# Mutating an antibody Fv against the Photosystem I iron-sulfur center

Our target was the Photosystem I iron-sulfur center.

Target sequence: MSHSVKIYDTCIGCTQCVRACPLDVLEMVPWDGCKAAQIASSPRTEDCVGCKRCETACPTDFLSIRVYLGAETTRSMGLAY

Starting Fv, numbered sequentially along each chain: VH: EVQLVQSGAEVKKPGSSVKVSCKASGYTSTDDEVSWVRQAPGQGLEWMGEIVPLYGVIYYAQKFQGRVTITADESTSTAYMELSSLRSEDTAVYYCARRSIIRNRGFYWGQGTLVTVSS VL: NFMLTQPHSVSESPGKTVTISCTRSSGEIISSSLQWYQQRPGSAPTTVIYRHNERASGVPDRFSGSIDSSSNSASLTISGLKTEDEADYYCQSVWRIRKIRVFGGGTKLTVL

Co-folded model of the target and the binder:
């Protein structure tokens, strides 16, 4: 298993994390918990390299997206994506 | 430069309500977060709640849930905090703090509004 | 549950370096954004540091913020200490589960 990505319900639906990901790991999905009616999701987590650009891009102090570094795989090291 | 101006000091009786305003000038951001923080005499800072109007976010500290209402009028760049059922322990200086959530450069703080609750 | 613990007071001589700590009682300190505020006597707070280590506008580079994950603490470091740095300093973080902001108890810095 590669890195893990968690998205929390403090997400405001701003899309900044999706735009920041260099490997298209993330996408916005419908969600009724905020005014934007969307929340980040991580459907391609196996492609994550652990760069944490998505965390830096999250504008709230809650840091509504977090990356937890796990065991490295070929994909998580950026060798075969 | 952002400047926040709050409404003037108020003296209130127990059981009444107070509504403090916070007007921003010097920028036109629409993605502002406005946070409300109070400070009782000789005490530290206590967070009350916040609003991010563009994203529909309103959070309240549990201690104030049911007594505090935070609103914003984006056309005038003004936020409001209303605290009801006032008690003597609500005597404090009330601050607003404001930032652009996307173009975060940290909070800018208002000058404070003294609210005194006495009989 | 969640507390940010600061020393009640610190003191140091002009020109020296002081470090003010802010220790989080539960959950990882790096899990959310951390800020530092300065409050001079009789004045409103002003932001010194946001997002752990970013200086707010107009803040001299002798102010710096850092995180130490091993002690689960943040630090505000002030080098080249000046008498105008005498103030109360507050750290502030958030508790995601409760959707609240949490302030430390504040540290009074005295410059002797």
């Amino acid at each position: 298993m590669s890195h893990s990505v968690k998205i929390y319900d403090t997400c405001i639906g701003c899309t900044q994390c999706v735009r920041a990901c260099p490997l298209d790991v993330l996408e916005m999905v419908p969600w009724d918990g905020c005014k934007a009616a969307q929340i980040a999701s991580s459907p391609r987590t196996e492609d994550c390299v652990g760069c944490k650009r998505c965390e830096t891009a999250c504008p709230t102090d809650f840091l509504s997206i977090r990356v937890y570094l796990g065991a490295e795989t070929t994909r998580s090291m950026g060798l075969a994506y | 430069e952002v400047q926040l101006v709050q409404s003037g000091a108020e003296v209130k009786k127990p059981g009444s309500s107070v509504k403090v305003s916070c007007k921003a000038s010097g920028y036109t951001s629409t993605d502002d977060e406005v946070s409300w923080v109070r400070q009782a005499p000789g005490q530290g800072l206590e967070w009350m709640g916040e609003i991010v109007p563009l994203y529909g976010v309103i959070y309240y500290a549990q201690k104030f849930q049911g007594r505090v209402t935070i609103t914003a009028d984006e056309s005038t760049s003004t936020a409001y905090m209303e605290l009801s059922s006032l008690r003597s322990e609500d005597t404090a200086v009330y601050y607003c703090a404001r930032r652009s959530i996307i173009r975060n450069r940290g909070f800018y703080w208002g000058q404070g509004t003294l609210v005194t609750v006495s009989s | 549950n969640f507390m940010l613990t600061q020393p009640h007071s610190v003191s140091e001589s002009p020109g020296k370096t002081v470090t003010i700590s802010c220790t989080r009682s539960s959950g990882e300190i790096i899990s959310s954004s951390l800020q530092w505020y300065q409050q001079r006597p009789g004045s409103a707070p002003t932001t010194v540091i946001y997002r752990h280590n970013e200086r707010a506008s107009g803040v001299p580079d002798r102010f710096s913020g850092s995180i130490d994950s091993s002690s689960n603490s943040a630090s505000l470091t002030i080098s080249g200490l000046k008498t105008e740095d005498e103030a109360d300093y507050y750290c502030q973080s958030v508790w995601r589960i409760r959707k609240i902001r949490v302030f430390g108890g504040g540290t009074k810095l005295t410059v002797l």

Every structure and binding outcome here was predicted by computation, and none was measured.

## The CDR3 loops and CDR-H2

We began with light-chain R96L. In the starting design, our first reference, this arginine lay against target Y8, T10 and F62 and hydrogen-bonded to the backbone of F62 and L63, close to the like charge of target R66. With the mutation in place, binding was expected to decrease. Leucine still touched Y8 and F62, but the T10 contact and both hydrogen bonds were gone. That loss probably outweighed any relief from charge repulsion.

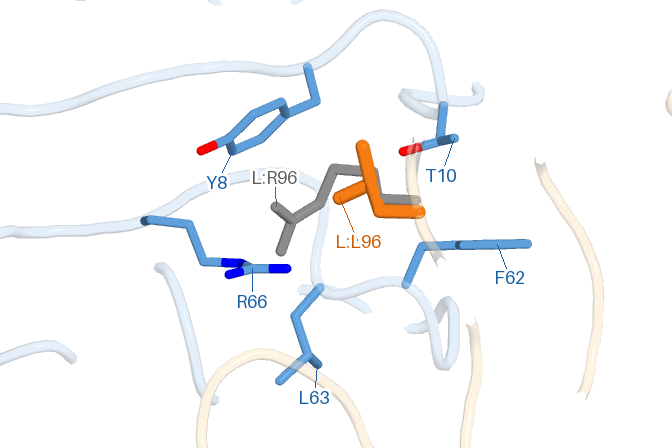
Light-chain R96L, with the old side chain in gray, the new one in orange, and target Y8, T10, F62, L63 and R66 in blue. The close-ups each come from a single predicted structure, whose polar contacts are dashed; some don't hold up in repeat predictions, and the text doesn't count them.

Next came light-chain K99S, at a lysine that formed a salt bridge with target D9 and rested on T10. According to the prediction, this probably impaired binding severely. No reliable pose emerged. Serine is short and uncharged, so a likely cause was the missing partner for D9.

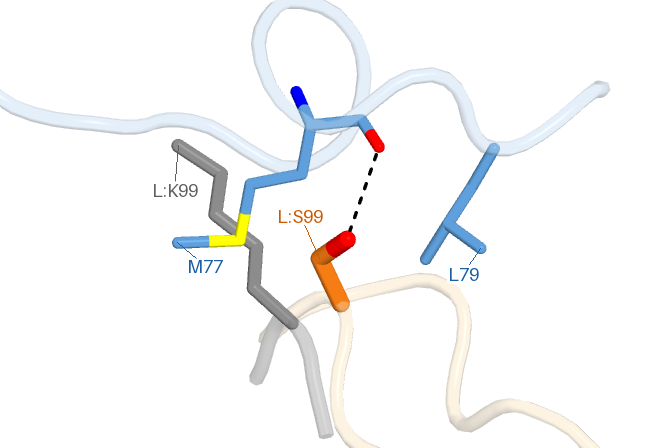
Light-chain K99S with target M77 and L79, the old binder overlaid on the new pose.

Heavy-chain R99Y replaced an arginine that paired with target D61 and hydrogen-bonded to the P59 backbone. Carrying tyrosine, the Fv was predicted to bind far worse than the reference. Its placement became uncertain, perhaps because a neutral ring could not balance the aspartate's charge.

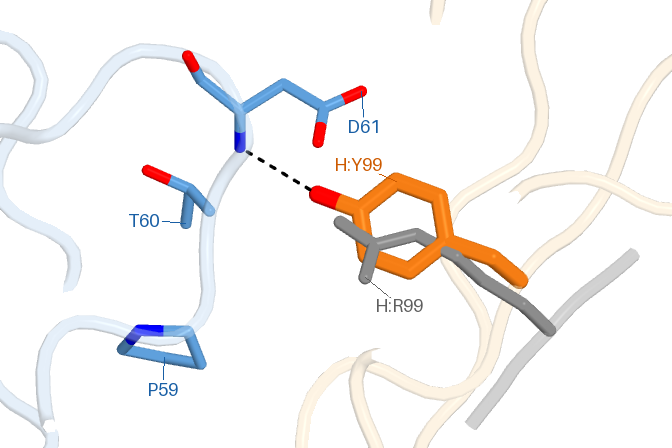
Heavy-chain R99Y beside target P59, T60 and D61.

Light-chain R96M took us back to the arginine that held the backbone of target F62 and L63. For this variant, expected binding fell far below the reference, and no dependable pose was found. Methionine has much of arginine's length but cannot donate side-chain hydrogen bonds, which suggested that reach alone was insufficient.

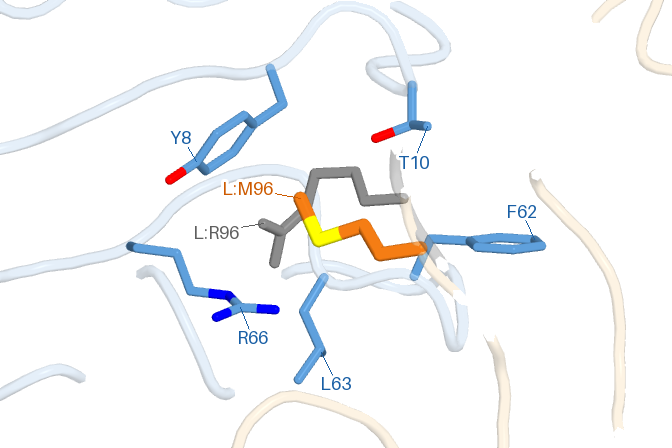
Light-chain R96M among target Y8, T10, F62, L63 and R66.

Light-chain I100M changed a residue that only grazed target F62. In the model, it probably made no difference to binding. Methionine grazed F62 too, as might be expected at a peripheral position. A backbone hydrogen bond from light-chain I30 to target R66 disappeared at no evident cost, and the reference stayed as it was.

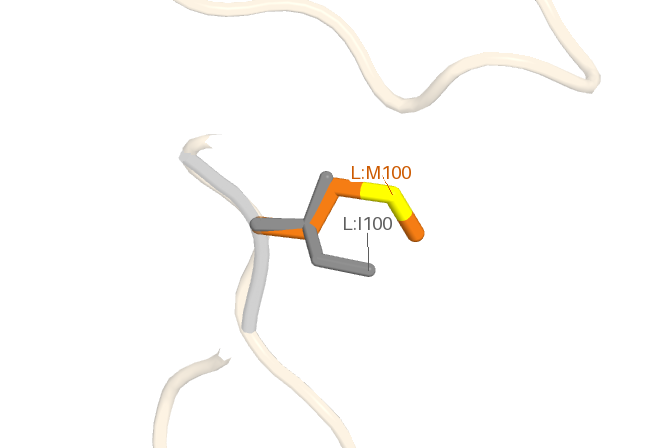
Light-chain I100M, with no target residue near enough to draw.

Heavy-chain Y59W enlarged a CDR-H2 ring that leaned on target F62. With tryptophan there, the Fv was computed to bind much more weakly than the reference. There was no trustworthy pose to inspect, but the double ring may have been too large for the space beside F62.

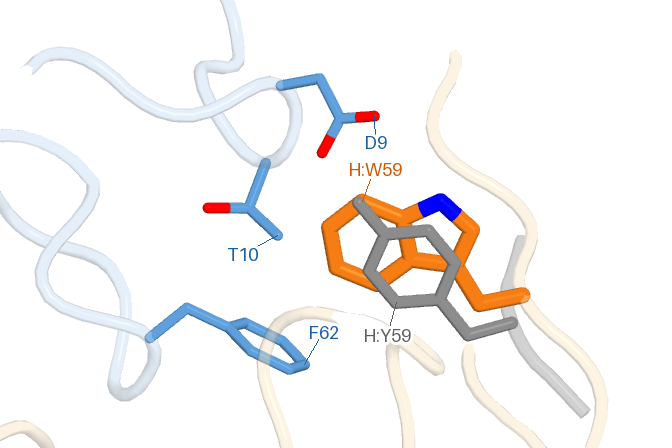
Heavy-chain Y59W near target D9, T10 and F62.

## Around target D61 and F62, and out to K35

Light-chain S33G removed a side chain that touched and hydrogen-bonded to target D61, at a position that also bonded to D61 backbone to backbone. Binding was expected to stay level with the reference. Glycine kept the backbone bond, while light-chain S32 gained a bond to the D61 backbone and light-chain I30 met target L63. Hydrogen bonds to target C58, P59 and R66 were lost. The serine hydroxyl seemed dispensable, though glycine was not carried forward.

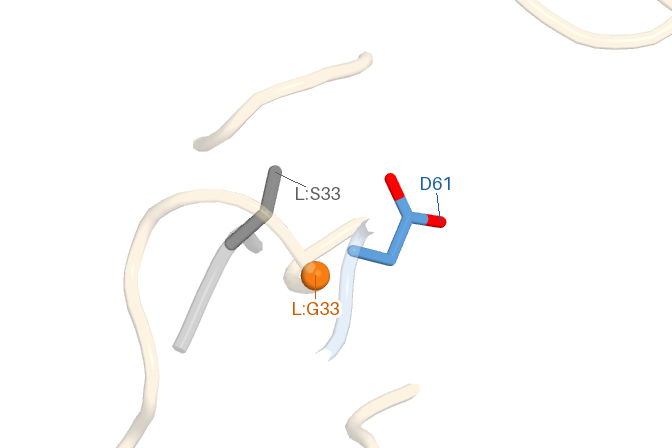
Light-chain S33G next to target D61.

Heavy-chain L54A shortened a leucine that just brushed target K35. This probably left binding unchanged, by the prediction, and it was not kept. Alanine brushed K35 as well, suggesting that the larger side chain had contributed little in this setting. Hydrogen bonds from heavy-chain R99 to target P59 and from light-chain I30 to target R66 dropped away.

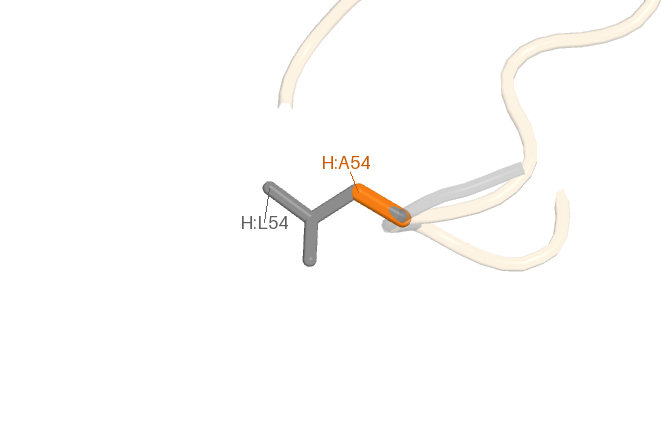
Heavy-chain L54A, the old binder overlaid on the new pose, with no target residue near enough to draw.

Light-chain R96F put an aromatic ring in place of the arginine lying against target Y8 and F62. Carrying it, the Fv was predicted to bind far worse than the reference, and it could not be placed reliably. A ring among rings may sound attractive, but phenylalanine cannot make arginine's bonds to the target backbone, and those presumably mattered more.

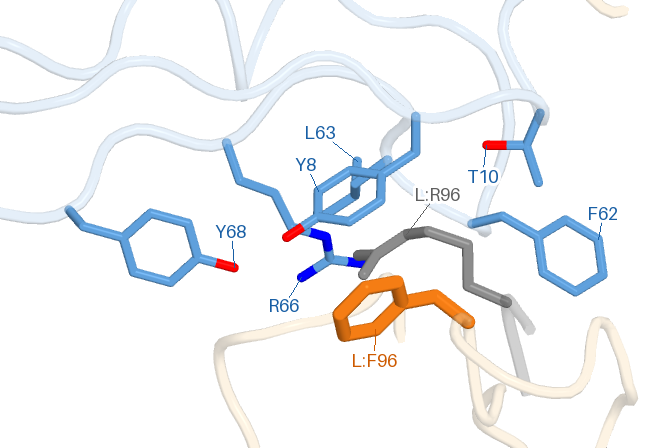
Light-chain R96F with target Y8, T10, F62, L63, R66 and Y68.

Light-chain V94I added a single carbon to a valine nestled against target D61 and F62. Once that carbon was added, binding was expected to drop sharply. No convincing pose remained. So large an effect from so small a change suggested a tight fit with no room to spare.

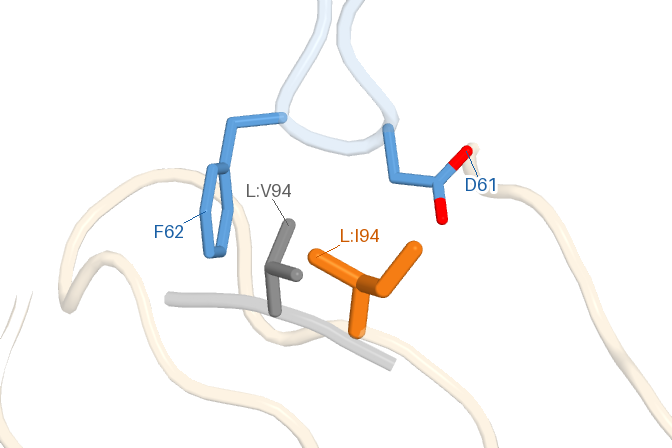
Light-chain V94I against target D61 and F62.

Heavy-chain E50Y exchanged a glutamate that scarcely reached target F62. The computation indicated that this probably weakened binding greatly, and it left the pose unresolved. The glutamate's faint contact did not explain the result.

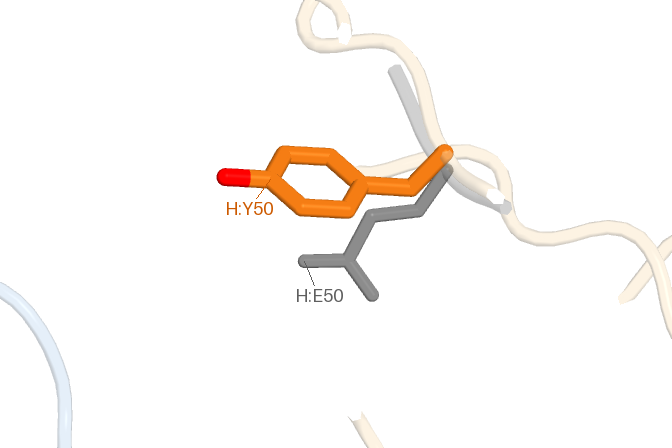
Heavy-chain E50Y, the old binder superimposed on the new pose, with no target residue within drawing distance.

Light-chain S32L altered a serine that skimmed target D61, F62 and L63. With leucine, the Fv was modelled as binding worse than the reference. The new residue skimmed only L63, and light-chain I30 lost its bond to target R66. Since that bond had vanished harmlessly before, a poor fit of the bulkier side chain seemed the likelier cause.

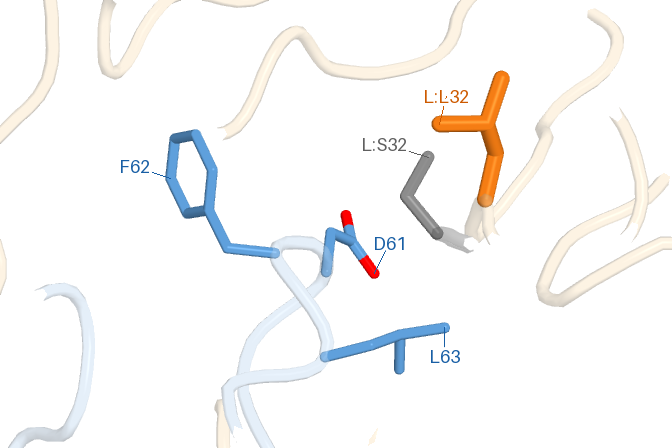
Light-chain S32L alongside target D61, F62 and L63.

Light-chain R96S placed a small polar residue where arginine had spanned target Y8, T10, F62 and L63. Expected binding declined steeply relative to the reference, with no credible pose. Serine can donate a hydrogen bond but was probably too short. Taken together, the replacements here suggested a need for both reach and hydrogen-bond donors.

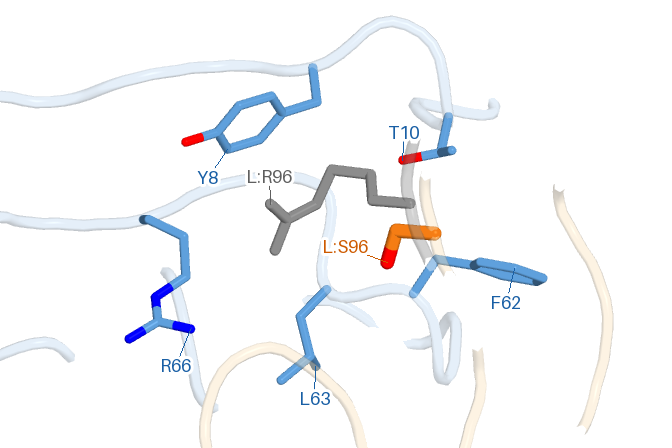
Light-chain R96S near target Y8, T10, F62, L63 and R66.

## The CDR2 loops and CDR-L1

Light-chain R51Y replaced the CDR-L2 arginine that hydrogen-bonded to the backbone of target T56 and C58. This probably did great harm to binding, as modelled, and the pose was indeterminate. Carbonyls at the end of a helix suit a flexible, positive donor, a role tyrosine was unlikely to fill from this position.

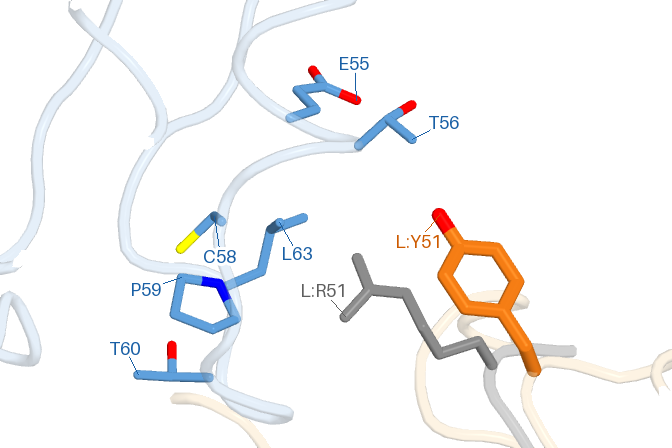
Light-chain R51Y with target E55, T56, C58, P59, T60 and L63.

Heavy-chain V57W changed a valine in marginal contact with target I12. Bearing tryptophan, the Fv was predicted to bind far less well than the reference, which was still the starting design. No firm pose was obtained. The large ring may have crowded the target loop around I12.

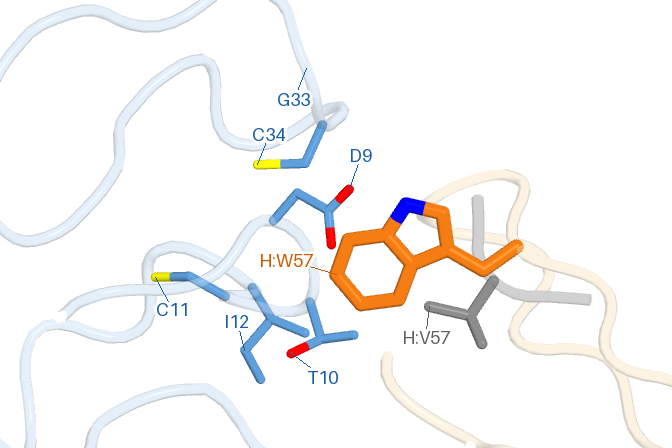
Heavy-chain V57W with target D9 to I12, G33 and C34, the old binder overlaid on the new pose.

Light-chain S33Y returned to the serine that engaged target D61 through both side chain and backbone. With this mutation, binding was expected to increase, and the variant became the reference. Tyrosine gave up the side-chain bond to D61, kept the backbone one, and lay across D61 and L63, while light-chain S32 settled against target F62. The added packing probably outweighed the losses, which included the bonds from heavy-chain P53 to target K35 and from light-chain I30 to target R66.

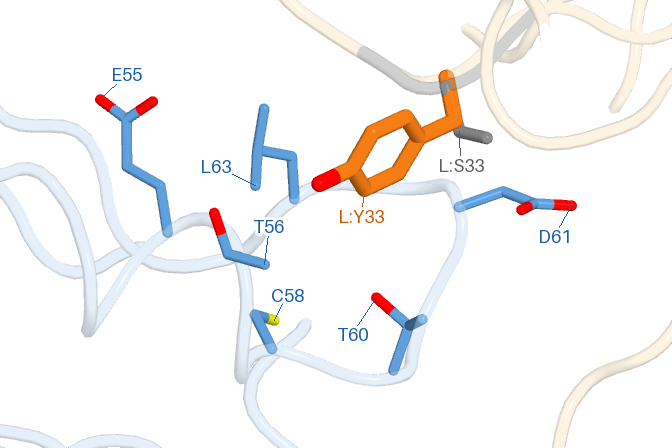
Light-chain S33Y among target E55, T56, C58, T60, D61 and L63.

On that background came heavy-chain Y55R. The tyrosine had rested on target I12 and C14 and shared a backbone hydrogen bond with K35. By the prediction, the mutation probably improved binding, and it was kept. Arginine bonded to the backbone of target D9 and lay along T10 and I12. Heavy-chain D31 gained a salt bridge with target K35, and heavy-chain L54 closed onto I12. In exchange, heavy-chain Y59, I101 and I102 lost packing against target F62, P59 and Q16 respectively, and heavy-chain E33 approached the like charge of target D61. A long, positive donor plausibly suited this acidic loop, though the wider rearrangement may have contributed.

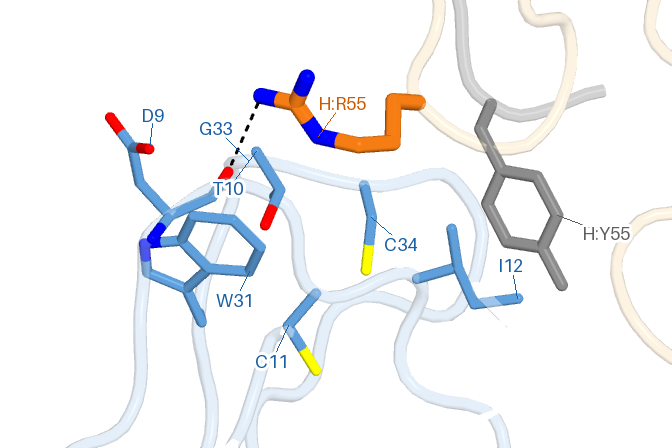
Heavy-chain Y55R with target D9 to I12, W31, G33 and C34, the old binder overlaid on the new pose.

## The interface as a whole

The best design combined light-chain S33Y with heavy-chain Y55R. It was predicted to bind far better than the start, with a confidently modelled interface.

Final sequence: VH: EVQLVQSGAEVKKPGSSVKVSCKASGYTSTDDEVSWVRQAPGQGLEWMGEIVPLRGVIYYAQKFQGRVTITADESTSTAYMELSSLRSEDTAVYYCARRSIIRNRGFYWGQGTLVTVSS VL: NFMLTQPHSVSESPGKTVTISCTRSSGEIISSYLQWYQQRPGSAPTTVIYRHNERASGVPDRFSGSIDSSSNSASLTISGLKTEDEADYYCQSVWRIRKIRVFGGGTKLTVL

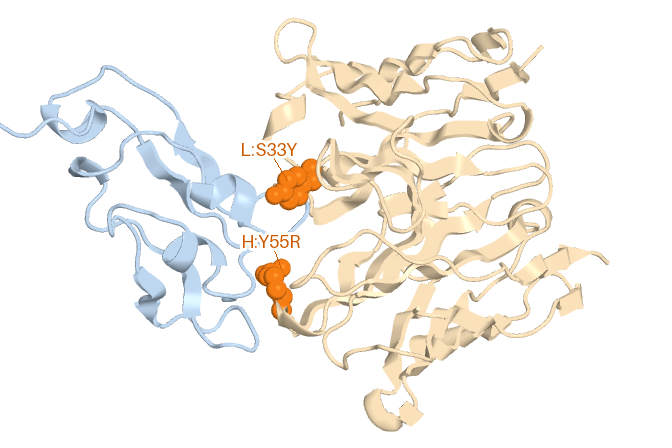
The whole final complex, with the target in pale blue, the binder in pale orange, and the side chains from light-chain S33Y and heavy-chain Y55R as orange spheres.

So what did this target want? The predictions favored positive and polar partners for its acidic loop residues: heavy-chain R99 and N104 and light-chain Q35 and R101 around target D61, and light-chain K99 at target D9. They also favored arginines that reached exposed backbone, with light-chain R51 at target T56 and C58, light-chain R96 at target F62 and L63, and heavy-chain R55 at target D9.

An aromatic ring was favored at light-chain Y33, which in the final model covered target T60, D61 and L63 and hydrogen-bonded to the backbone of E55, T56 and C58. Beside target F62, the compact light-chain S32 and V94 were preferred.

The predictions argued against trading away the tested lysine and arginines, even to relieve a like charge, and against adding bulk at light-chain S32 and V94 or heavy-chain E50, V57 and Y59. A residue that hardly touched the target did not necessarily have room to grow.